# Reading a nanobody interface on a DUF4404 protein

The target is a DUF4404 family protein from Myxococcota: MPTRRVRELAEELARELERDGALDAETRDALAELRGEVESALEEDAPASPPSARAHGFVERFERDHPELTALVQRLADALQAAGL

The starting binder is a 120-residue nanobody: QVQLQESGGGLVQAGGSLRLSCAASGSNFRVFWMGWYRQAPGKEREQVAGINSRGSTNYADSVKGRFTISRDNDTVYLQMNSLKPEDTAVYYCAALVLGLGRPLSLGLYWGQGTQVTVSS

Backbone model:
Amino acid sequence: MPTRRVRELAEELARELERDGALDAETRDALAELRGEVESALEEDAPASPPSARAHGFVERFERDHPELTALVQRLADALQAAGL
Amino acid sequence: QVQLQESGGGLVQAGGSLRLSCAASGSNFRVFWMGWYRQAPGKEREQVAGINSRGSTNYADSVKGRFTISRDNDTVYLQMNSLKPEDTAVYYCAALVLGLGRPLSLGLYWGQGTQVTVSS
């Protein structure tokens, strides 16, 4: 099932966010927002809560210092596309 | 870089209708939540309507029953019916976007705004 892979990757992201305290608060909040939006895409009746209106994004240092999280986000994006989500 | 472009604003008489649209454009990105905010002079920007990637919606109480948000891929629309002078504001499109370029980016992007003026 194409949504099974999305679910697995979203759960992996959730676990990684709980493990590591090295992320700055803005980056952690952005990744948590991403996880919430992915979970909403998987659920038919998920609420449409507006995201936090904060400036955030990955920077070159994040990609260098957290390559496994960067790779996870890219795999999650690929899985979403494959599932039509 | 992702850009949001609004269109459809203008001057309309009270009781009239307008349809706003906003398209996300760029390369190598994924859009999740999309929505509309508005800001009248001297007031804080307020949420009007939002829609997630599954199509679930939410609305501010002041527009429920009059405004309808809808979405087709990376384009969001706001159908505004039964317009009132109190709806006069600059309307901004907003979207939660994952940019898949180098570096990766994840953030809430804003359009430049489109003016809606409702005359009595």
């Amino acid at each position: 099932m194409p949504t099974r892979r999305v679910r697995e990757l979203a759960e992996e992201l959730a676990r990684e966010l709980e493990r590591d305290g090295a992320l700055d608060a803005e980056t952690r909040d952005a990744l948590a927002e991403l996880r919430g939006e992915v979970e909403s895409a998987l659920e038919e009746d998920a609420p449409a809560s507006p995201p936090s209106a904060r400036a955030h994004g990955f920077v070159e240092r994040f990609e260098r210092d957290h390559p496994e999280l960067t790779a996870l986000v890219q795999r999650l994006a690929d899985a979403l596309q494959a599932a039509g989500l | 870089q992702v850009q949001l472009q609004e269109s459809g604003g203008g001057l309309v008489q009270a009781g009239g209708s307008l349809r706003l649209s906003c398209a996300a454009s760029g390369s190598n990105f994924r859009v999740f939540w999309m929505g509309w905010y508005r800001q009248a002079p001297g007031k804080e920007r307020e949420q009007v309507a939002g829609i997630n990637s599954r199509g679930s919606t939410n609305y501010a109480d002041s527009v429920k029953g009059r405004f309808t948000i809808s979405r087709d891929n990376d384009t969001v629309y706001l159908q505004m019916n039964s317009l009132k002078p109190e709806d006069t504001a600059v309307y901004y499109c907003a979207a939660l976007v994952l940019g898949l370029g180098r570096p990766l980016s994840l953030g809430l992007y804003w359009g430049q705004g489109t003016q809606v003026t409702v005359s009595s």

All structures and binding effects here are predicted by computation, and none is measured. Numbering runs sequentially along each chain, without an antibody scheme.

At the start, the binder's CDR1 places Phe32 against target Leu34, Glu37 and Leu80, and Trp33 against target Pro50 and Pro51. CDR2 hydrogen-bonds to the target backbone at Ala41, Ala46 and Pro47, while CDR3 lays several leucines against the target's helices. This design is the first reference, and each round alters the reference, meaning the best design so far.

## Round 1

Would the L96Y variant be expected to bind less well than the reference?

Result: No, it is predicted to bind better and becomes the reference. In CDR3, Leu96 packs against target Glu37 and Pro51. Tyrosine keeps both contacts and hydrogen-bonds to target Glu33, suggesting that a hydroxyl-bearing ring suits this partly acidic surface.

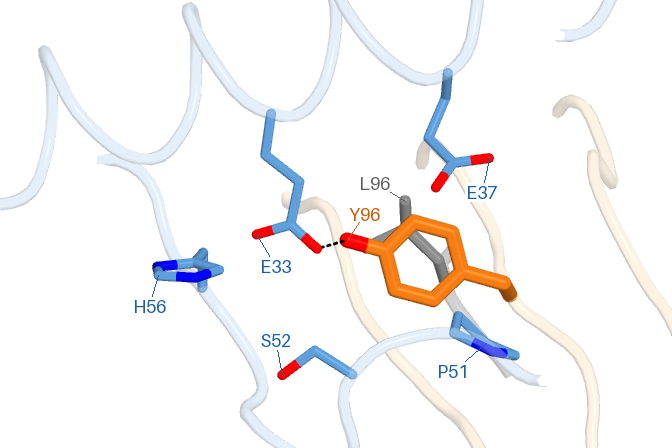
L96Y near target Glu33, Glu37 and Pro51, with the old side chain gray, the new one orange and target residues blue. In every panel, a dashed line is a polar contact in that particular model; the text counts only contacts that most of the models share.

## Round 2

Does L98V confer improved recognition of the target?

Result: No, predicted recognition worsens. Leu98 in CDR3 rests on target Leu34 and Val73, which valine only grazes, probably because it is too short. The bond from Tyr96 to target Glu33 also disappears.

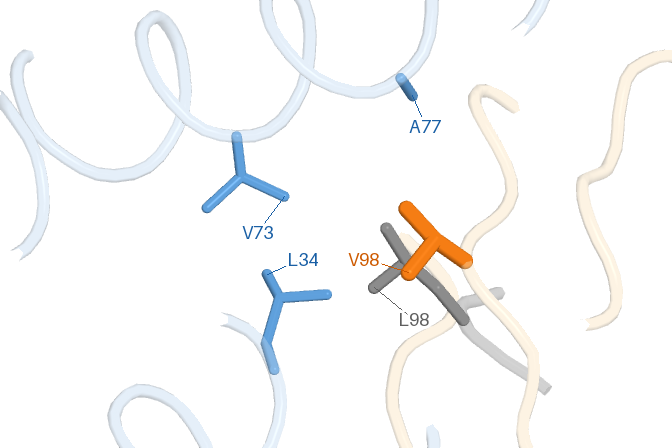
L98V beside target Leu34, Val73 and Ala77.

## Round 3

Does W33L strengthen binding?

Result: No, predicted binding gets far weaker, and no reliable pose emerges. Trp33 covers target Pro50 and Pro51 and hydrogen-bonds to the backbone of target Ala48. Leucine has neither the broad ring nor its NH donor, which may explain the loss.

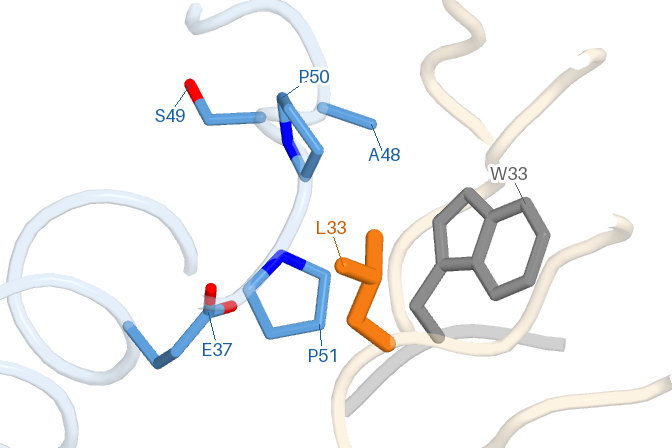
W33L near target Ala48, Pro50 and Pro51.

## Round 4

Would the L104S variant bind less well than the reference?

Result: Yes, far less well in the prediction, with its placement uncertain. Leu104 in CDR3 sits against target Phe58, Phe62 and Val73. Serine could still make this residue's backbone hydrogen bonds, so the missing nonpolar bulk is the likelier cause.

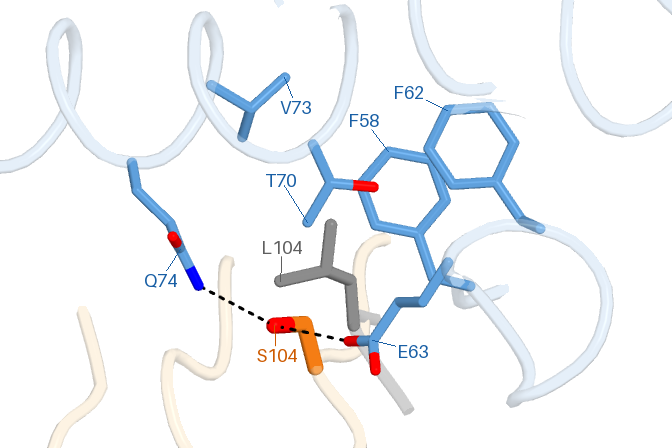
L104S among target Phe58, Phe62 and Val73.

## Round 5

Does R54Y improve recognition?

Result: No, modelled recognition worsens. Arg54 in CDR2 hydrogen-bonds to the target backbone at Ala41 and Leu42 and lies along target Glu43, Glu44 and Leu85. Tyrosine merely packs on target Ser40 and Ala41. This acidic stretch appears to prefer a flexible, positive donor.

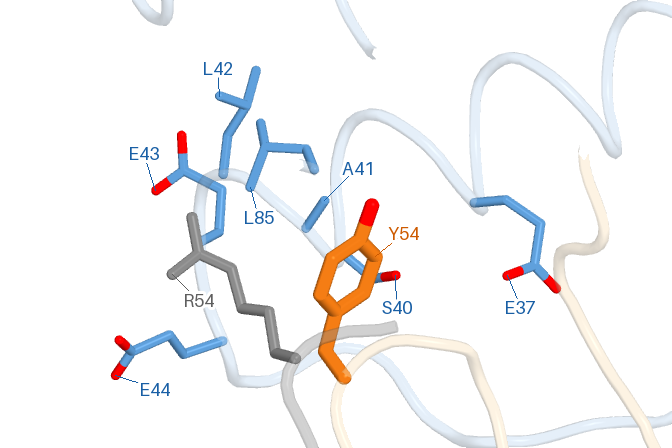
R54Y near target Ser40 through Glu44.

## Round 6

Does S53L strengthen binding to the target?

Result: No, predicted binding stays about the same, so serine remains. Ser53 in CDR2 touches target Leu85, and leucine adds target Ala41. Contacts lost by binder Arg30, Leu98 and Leu104 may offset that gain.

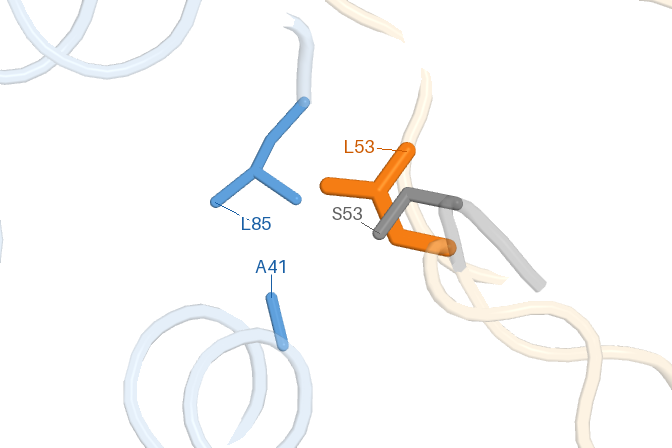
S53L beside target Ala41 and Leu85.

## Round 7

Would the R30S/F32Y/L98K/G101P variant bind less well than the reference?

Result: Yes, it is predicted to bind far less well and cannot be placed confidently. The substitutions shorten Arg30, which lies on target Ala77 and Gln81, add polarity at Phe32 and Leu98, which both meet target Leu34, and stiffen CDR3 at Gly101. No single one can be blamed.

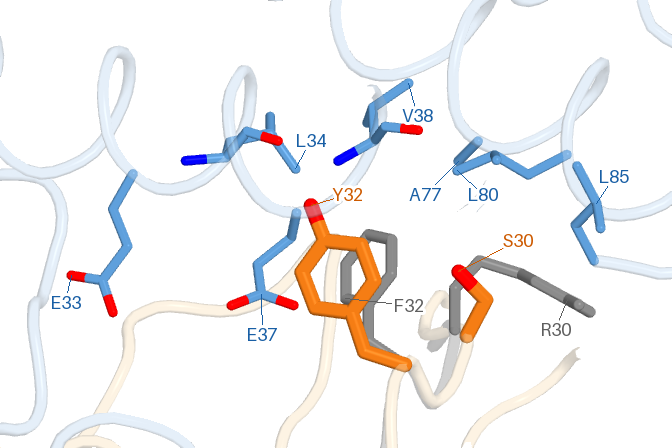
F32Y and R30S near target Leu34, Leu80 and Leu85, with the variant laid onto the earlier design's pose.

## Round 8

Does S53R/R54S/Y96L/S105I confer improved recognition?

Result: No, predicted recognition is far worse, without a dependable pose. The variant gives up the side chains of Arg54 and Tyr96, which bond to the target backbone and target Glu33 respectively, and enlarges two lightly engaged serines. The lost bonds are plausible causes, but the effects cannot be separated.

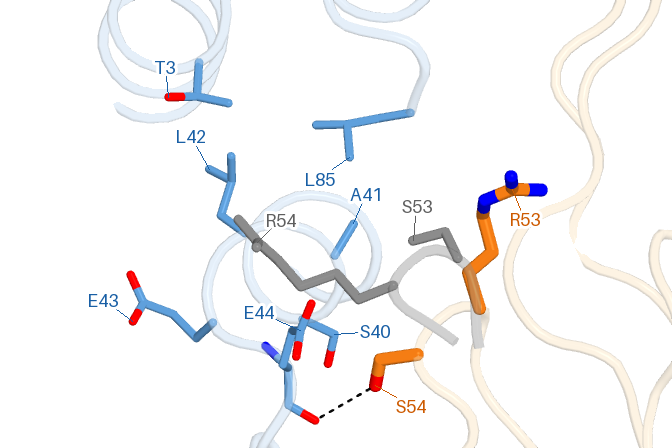
R54S and S53R near target Ala41, Glu43, Glu44 and Leu85.

## Round 9

Does L104M strengthen binding?

Result: Yes, predicted binding strengthens, and this variant becomes the reference. Methionine preserves leucine's backbone bonds and its packing against target Phe58, Phe62 and Val73, and it also reaches target Thr70. Its longer, flexible nonpolar chain may fit this patch more closely.

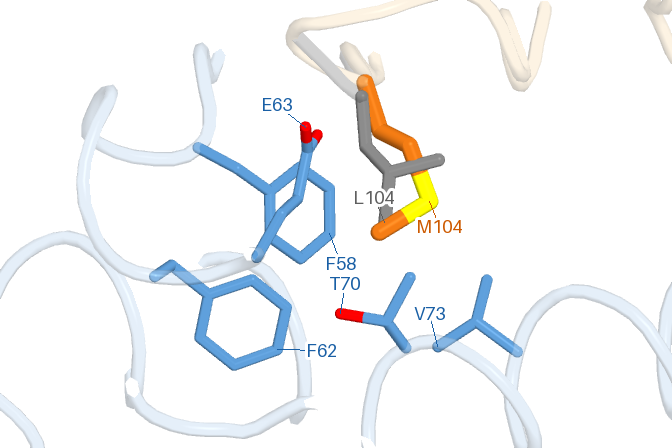
L104M among target Phe58, Phe62, Thr70 and Val73.

## Round 10

Would the V31L/W33I/I51F/L106V variant bind less well than the reference?

Result: Yes, far less well by prediction, and no trustworthy pose is found. Val31 and Ile51 hardly meet the target, whereas Leu106 packs against target Glu33 and Leu34. Losing Trp33 from the target's prolines echoes round 3, though any of the substitutions could contribute.

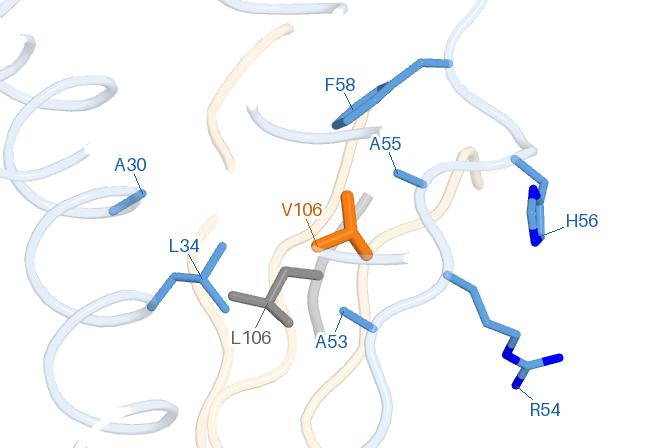
L106V near target Ala30, Leu34 and His56.

## Round 11

Does S105T improve recognition?

Result: No, predicted recognition is essentially unaffected, and the reference stands. Serine and threonine at this CDR3 position both just brush target His56 and Phe58, so the extra methyl seems to add little.

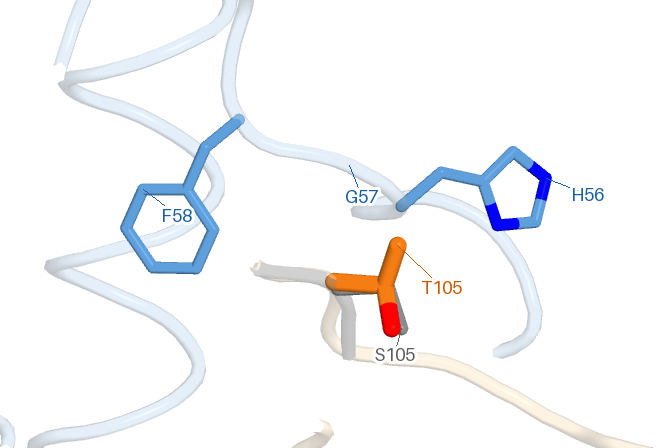
S105T beside target His56, Gly57 and Phe58.

## Round 12

Does F32A/Y96W/R102F/S105N strengthen binding?

Result: No, computed binding gets far weaker, and the pose is unresolved. The variant strips Phe32's ring from target Leu34, Val38 and Leu80, removes Tyr96's hydroxyl, and takes away the charge with which Arg102 pairs with target Glu63. Position 105 had little contact to lose. Individual effects remain unknown.

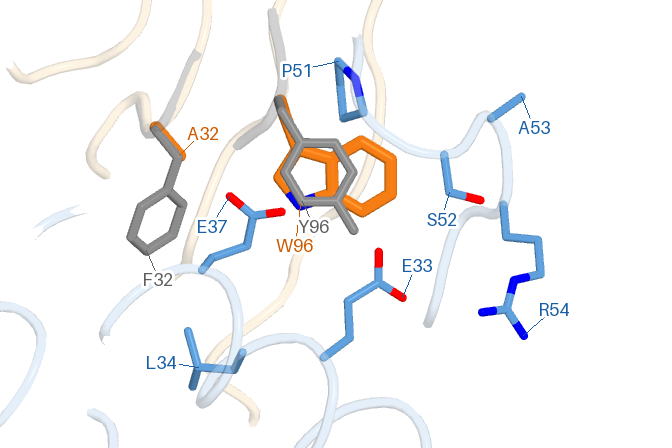
Y96W and F32A near target Glu33, Leu34, Glu37 and Pro51, with the variant laid onto the earlier design's pose.

## Round 13

Would the N52R/P103T/M104L/S105T variant bind less well than the reference?

Result: No, it is predicted to bind far better and becomes the reference. In CDR2, Arg52 keeps asparagine's bond to the target Pro47 backbone, loses the one to Ala46, and forms a salt bridge with target Glu37. In CDR3, both new threonines pack on target Phe58, which their predecessors only skimmed. Position 104, leucine again, shifts its backbone pairing from target Phe58 to Val59. The credit belongs to the combination.

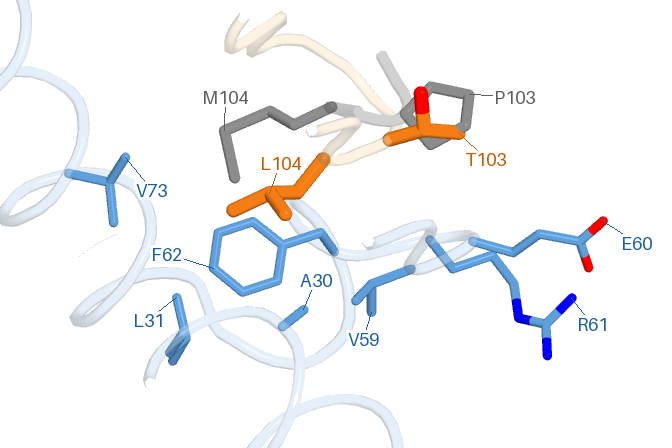
M104L and P103T near target Val59, Glu60 and Phe62.

## Round 14

Does F32H confer improved recognition?

Result: No, predicted recognition is far worse. Phe32 nestles among target Leu34, Glu37, Val38, Ala41 and Leu80. Histidine retains only Leu80 of these and turns to target Leu85, bonding to its backbone. A smaller, polar ring apparently serves this largely nonpolar pocket poorly.

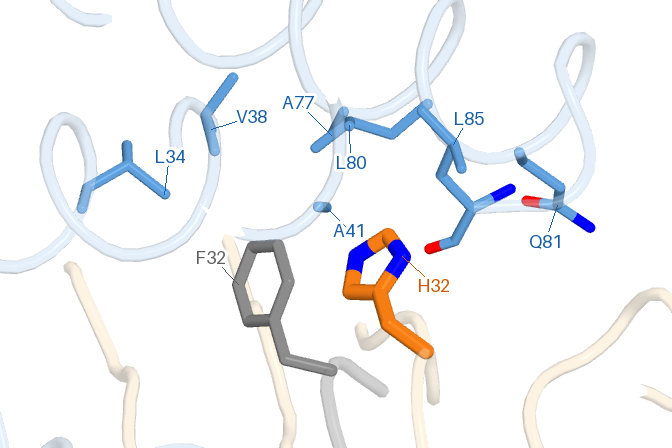
F32H near target Leu34, Val38, Leu80 and Leu85.

## Round 15

Does Y96K strengthen binding?

Result: No, predicted binding gets far weaker, with no convincing pose. Tyr96 bonds to target Glu33 and the Ala55 backbone while packing on target Glu37 and Pro51. Lysine might seem suited to the glutamates, but charge apparently cannot replace the ring and hydroxyl.

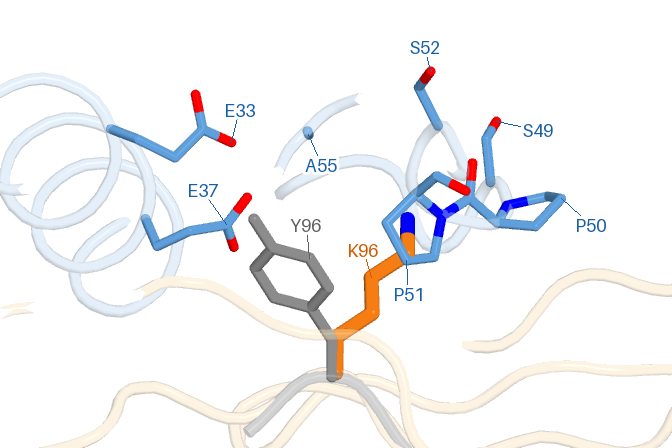
Y96K near target Glu33, Glu37 and Pro51, with the variant laid onto the earlier design's pose.

## Round 16

Would the W33Q variant bind less well than the reference?

Result: Yes, the prediction is far poorer. Glutamine bonds to the target backbone at Ser49 in place of Ala48, but loses tryptophan's packing on target Ala48, Pro50 and Pro51. Taken with round 3, this suggests that neither a donor nor an aliphatic chain can stand in for the aromatic face.

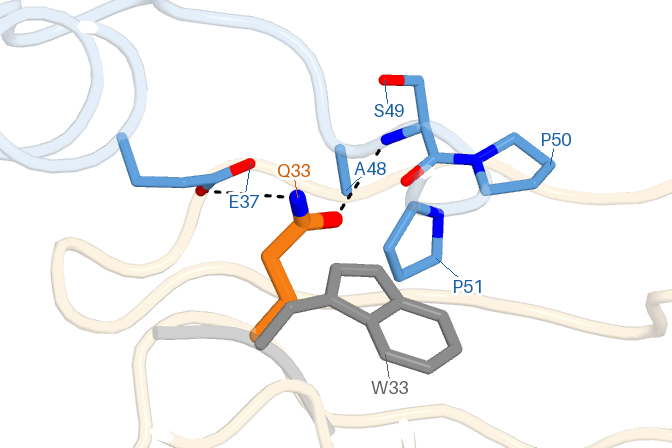
W33Q near target Ala48 through Pro51.

## Round 17

Does R54S improve recognition?

Result: No, modelled recognition is far worse. Arg54 bonds to the target Leu42 backbone and packs on target Glu44 and Leu85, while serine scarcely reaches the target. As with tyrosine, arginine's long, charged donor seems to be missed.

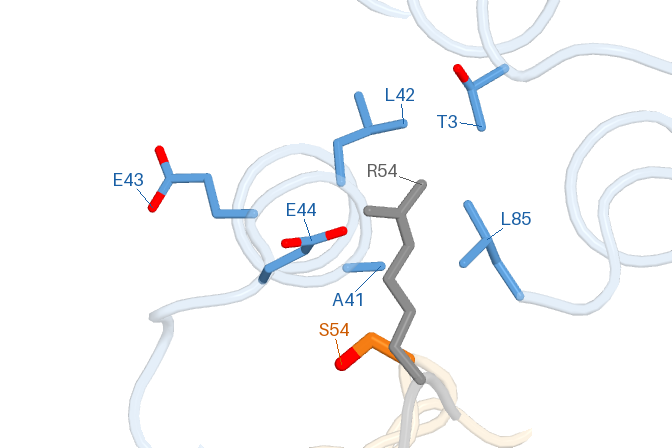
R54S near target Leu42, Glu44 and Leu85.

## Round 18

Does T103P strengthen binding?

Result: No, predicted binding gets weaker, so threonine stays. Proline loosens the contact with target Phe58, and binder Leu100 leaves target Phe62. This reversal isolates part of round 13 and supports a contribution from Thr103, perhaps because proline constrains CDR3 beside the target's strand.

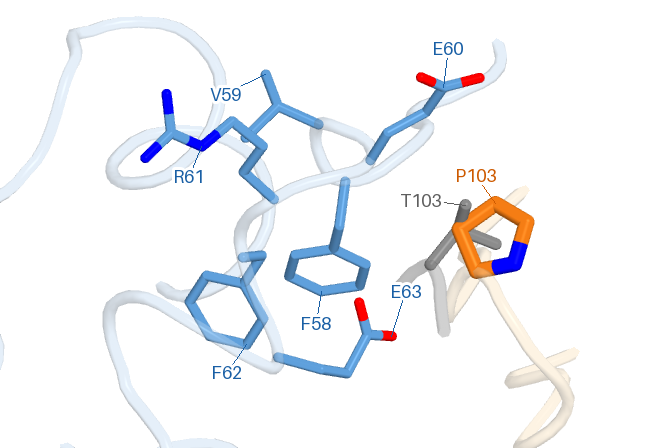
T103P near target Phe58, Phe62 and Glu63.

## What this target wants

The best design comes from round 13. It differs from the start by N52R/L96Y/P103T/S105T, is predicted to bind far better, and has a confidently modelled interface.

Its sequence is: QVQLQESGGGLVQAGGSLRLSCAASGSNFRVFWMGWYRQAPGKEREQVAGIRSRGSTNYADSVKGRFTISRDNDTVYLQMNSLKPEDTAVYYCAAYVLGLGRTLTLGLYWGQGTQVTVSS

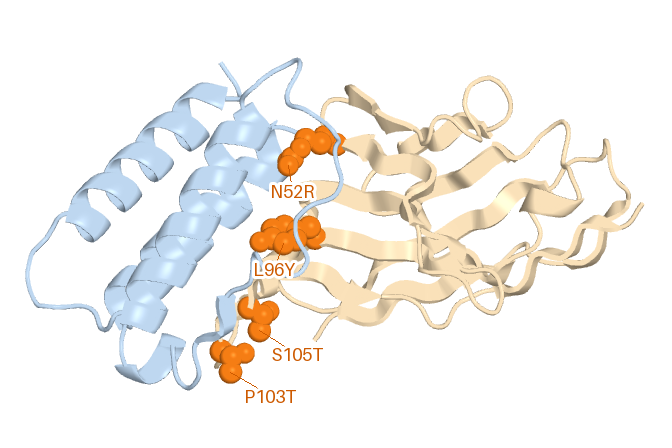
The final complex, with the target pale blue, the binder pale orange and side chains that differ from the start as orange spheres.

The predictions favor three aromatic anchors on the binder: Phe32 in the pocket around target Leu34, Val38 and Leu80, Trp33 over target Pro50 and Pro51, and Tyr96 bonding to target Glu33. They favor Arg54 along the acidic stretch near target Glu44. Arg52 pairs with target Glu37 in the best design, though it is never tested alone.

In CDR3, they favor leucine's reach at 98, leucine or methionine at 104 against target Phe62, and threonine over proline at 103 beside target Phe58. Positions 53 and 105 tolerate the single substitutions tried. The changes to avoid, by these predictions, are replacing the aromatic anchors with smaller or nonaromatic side chains, shortening the nonpolar residues at 98 and 104, and giving up Arg54.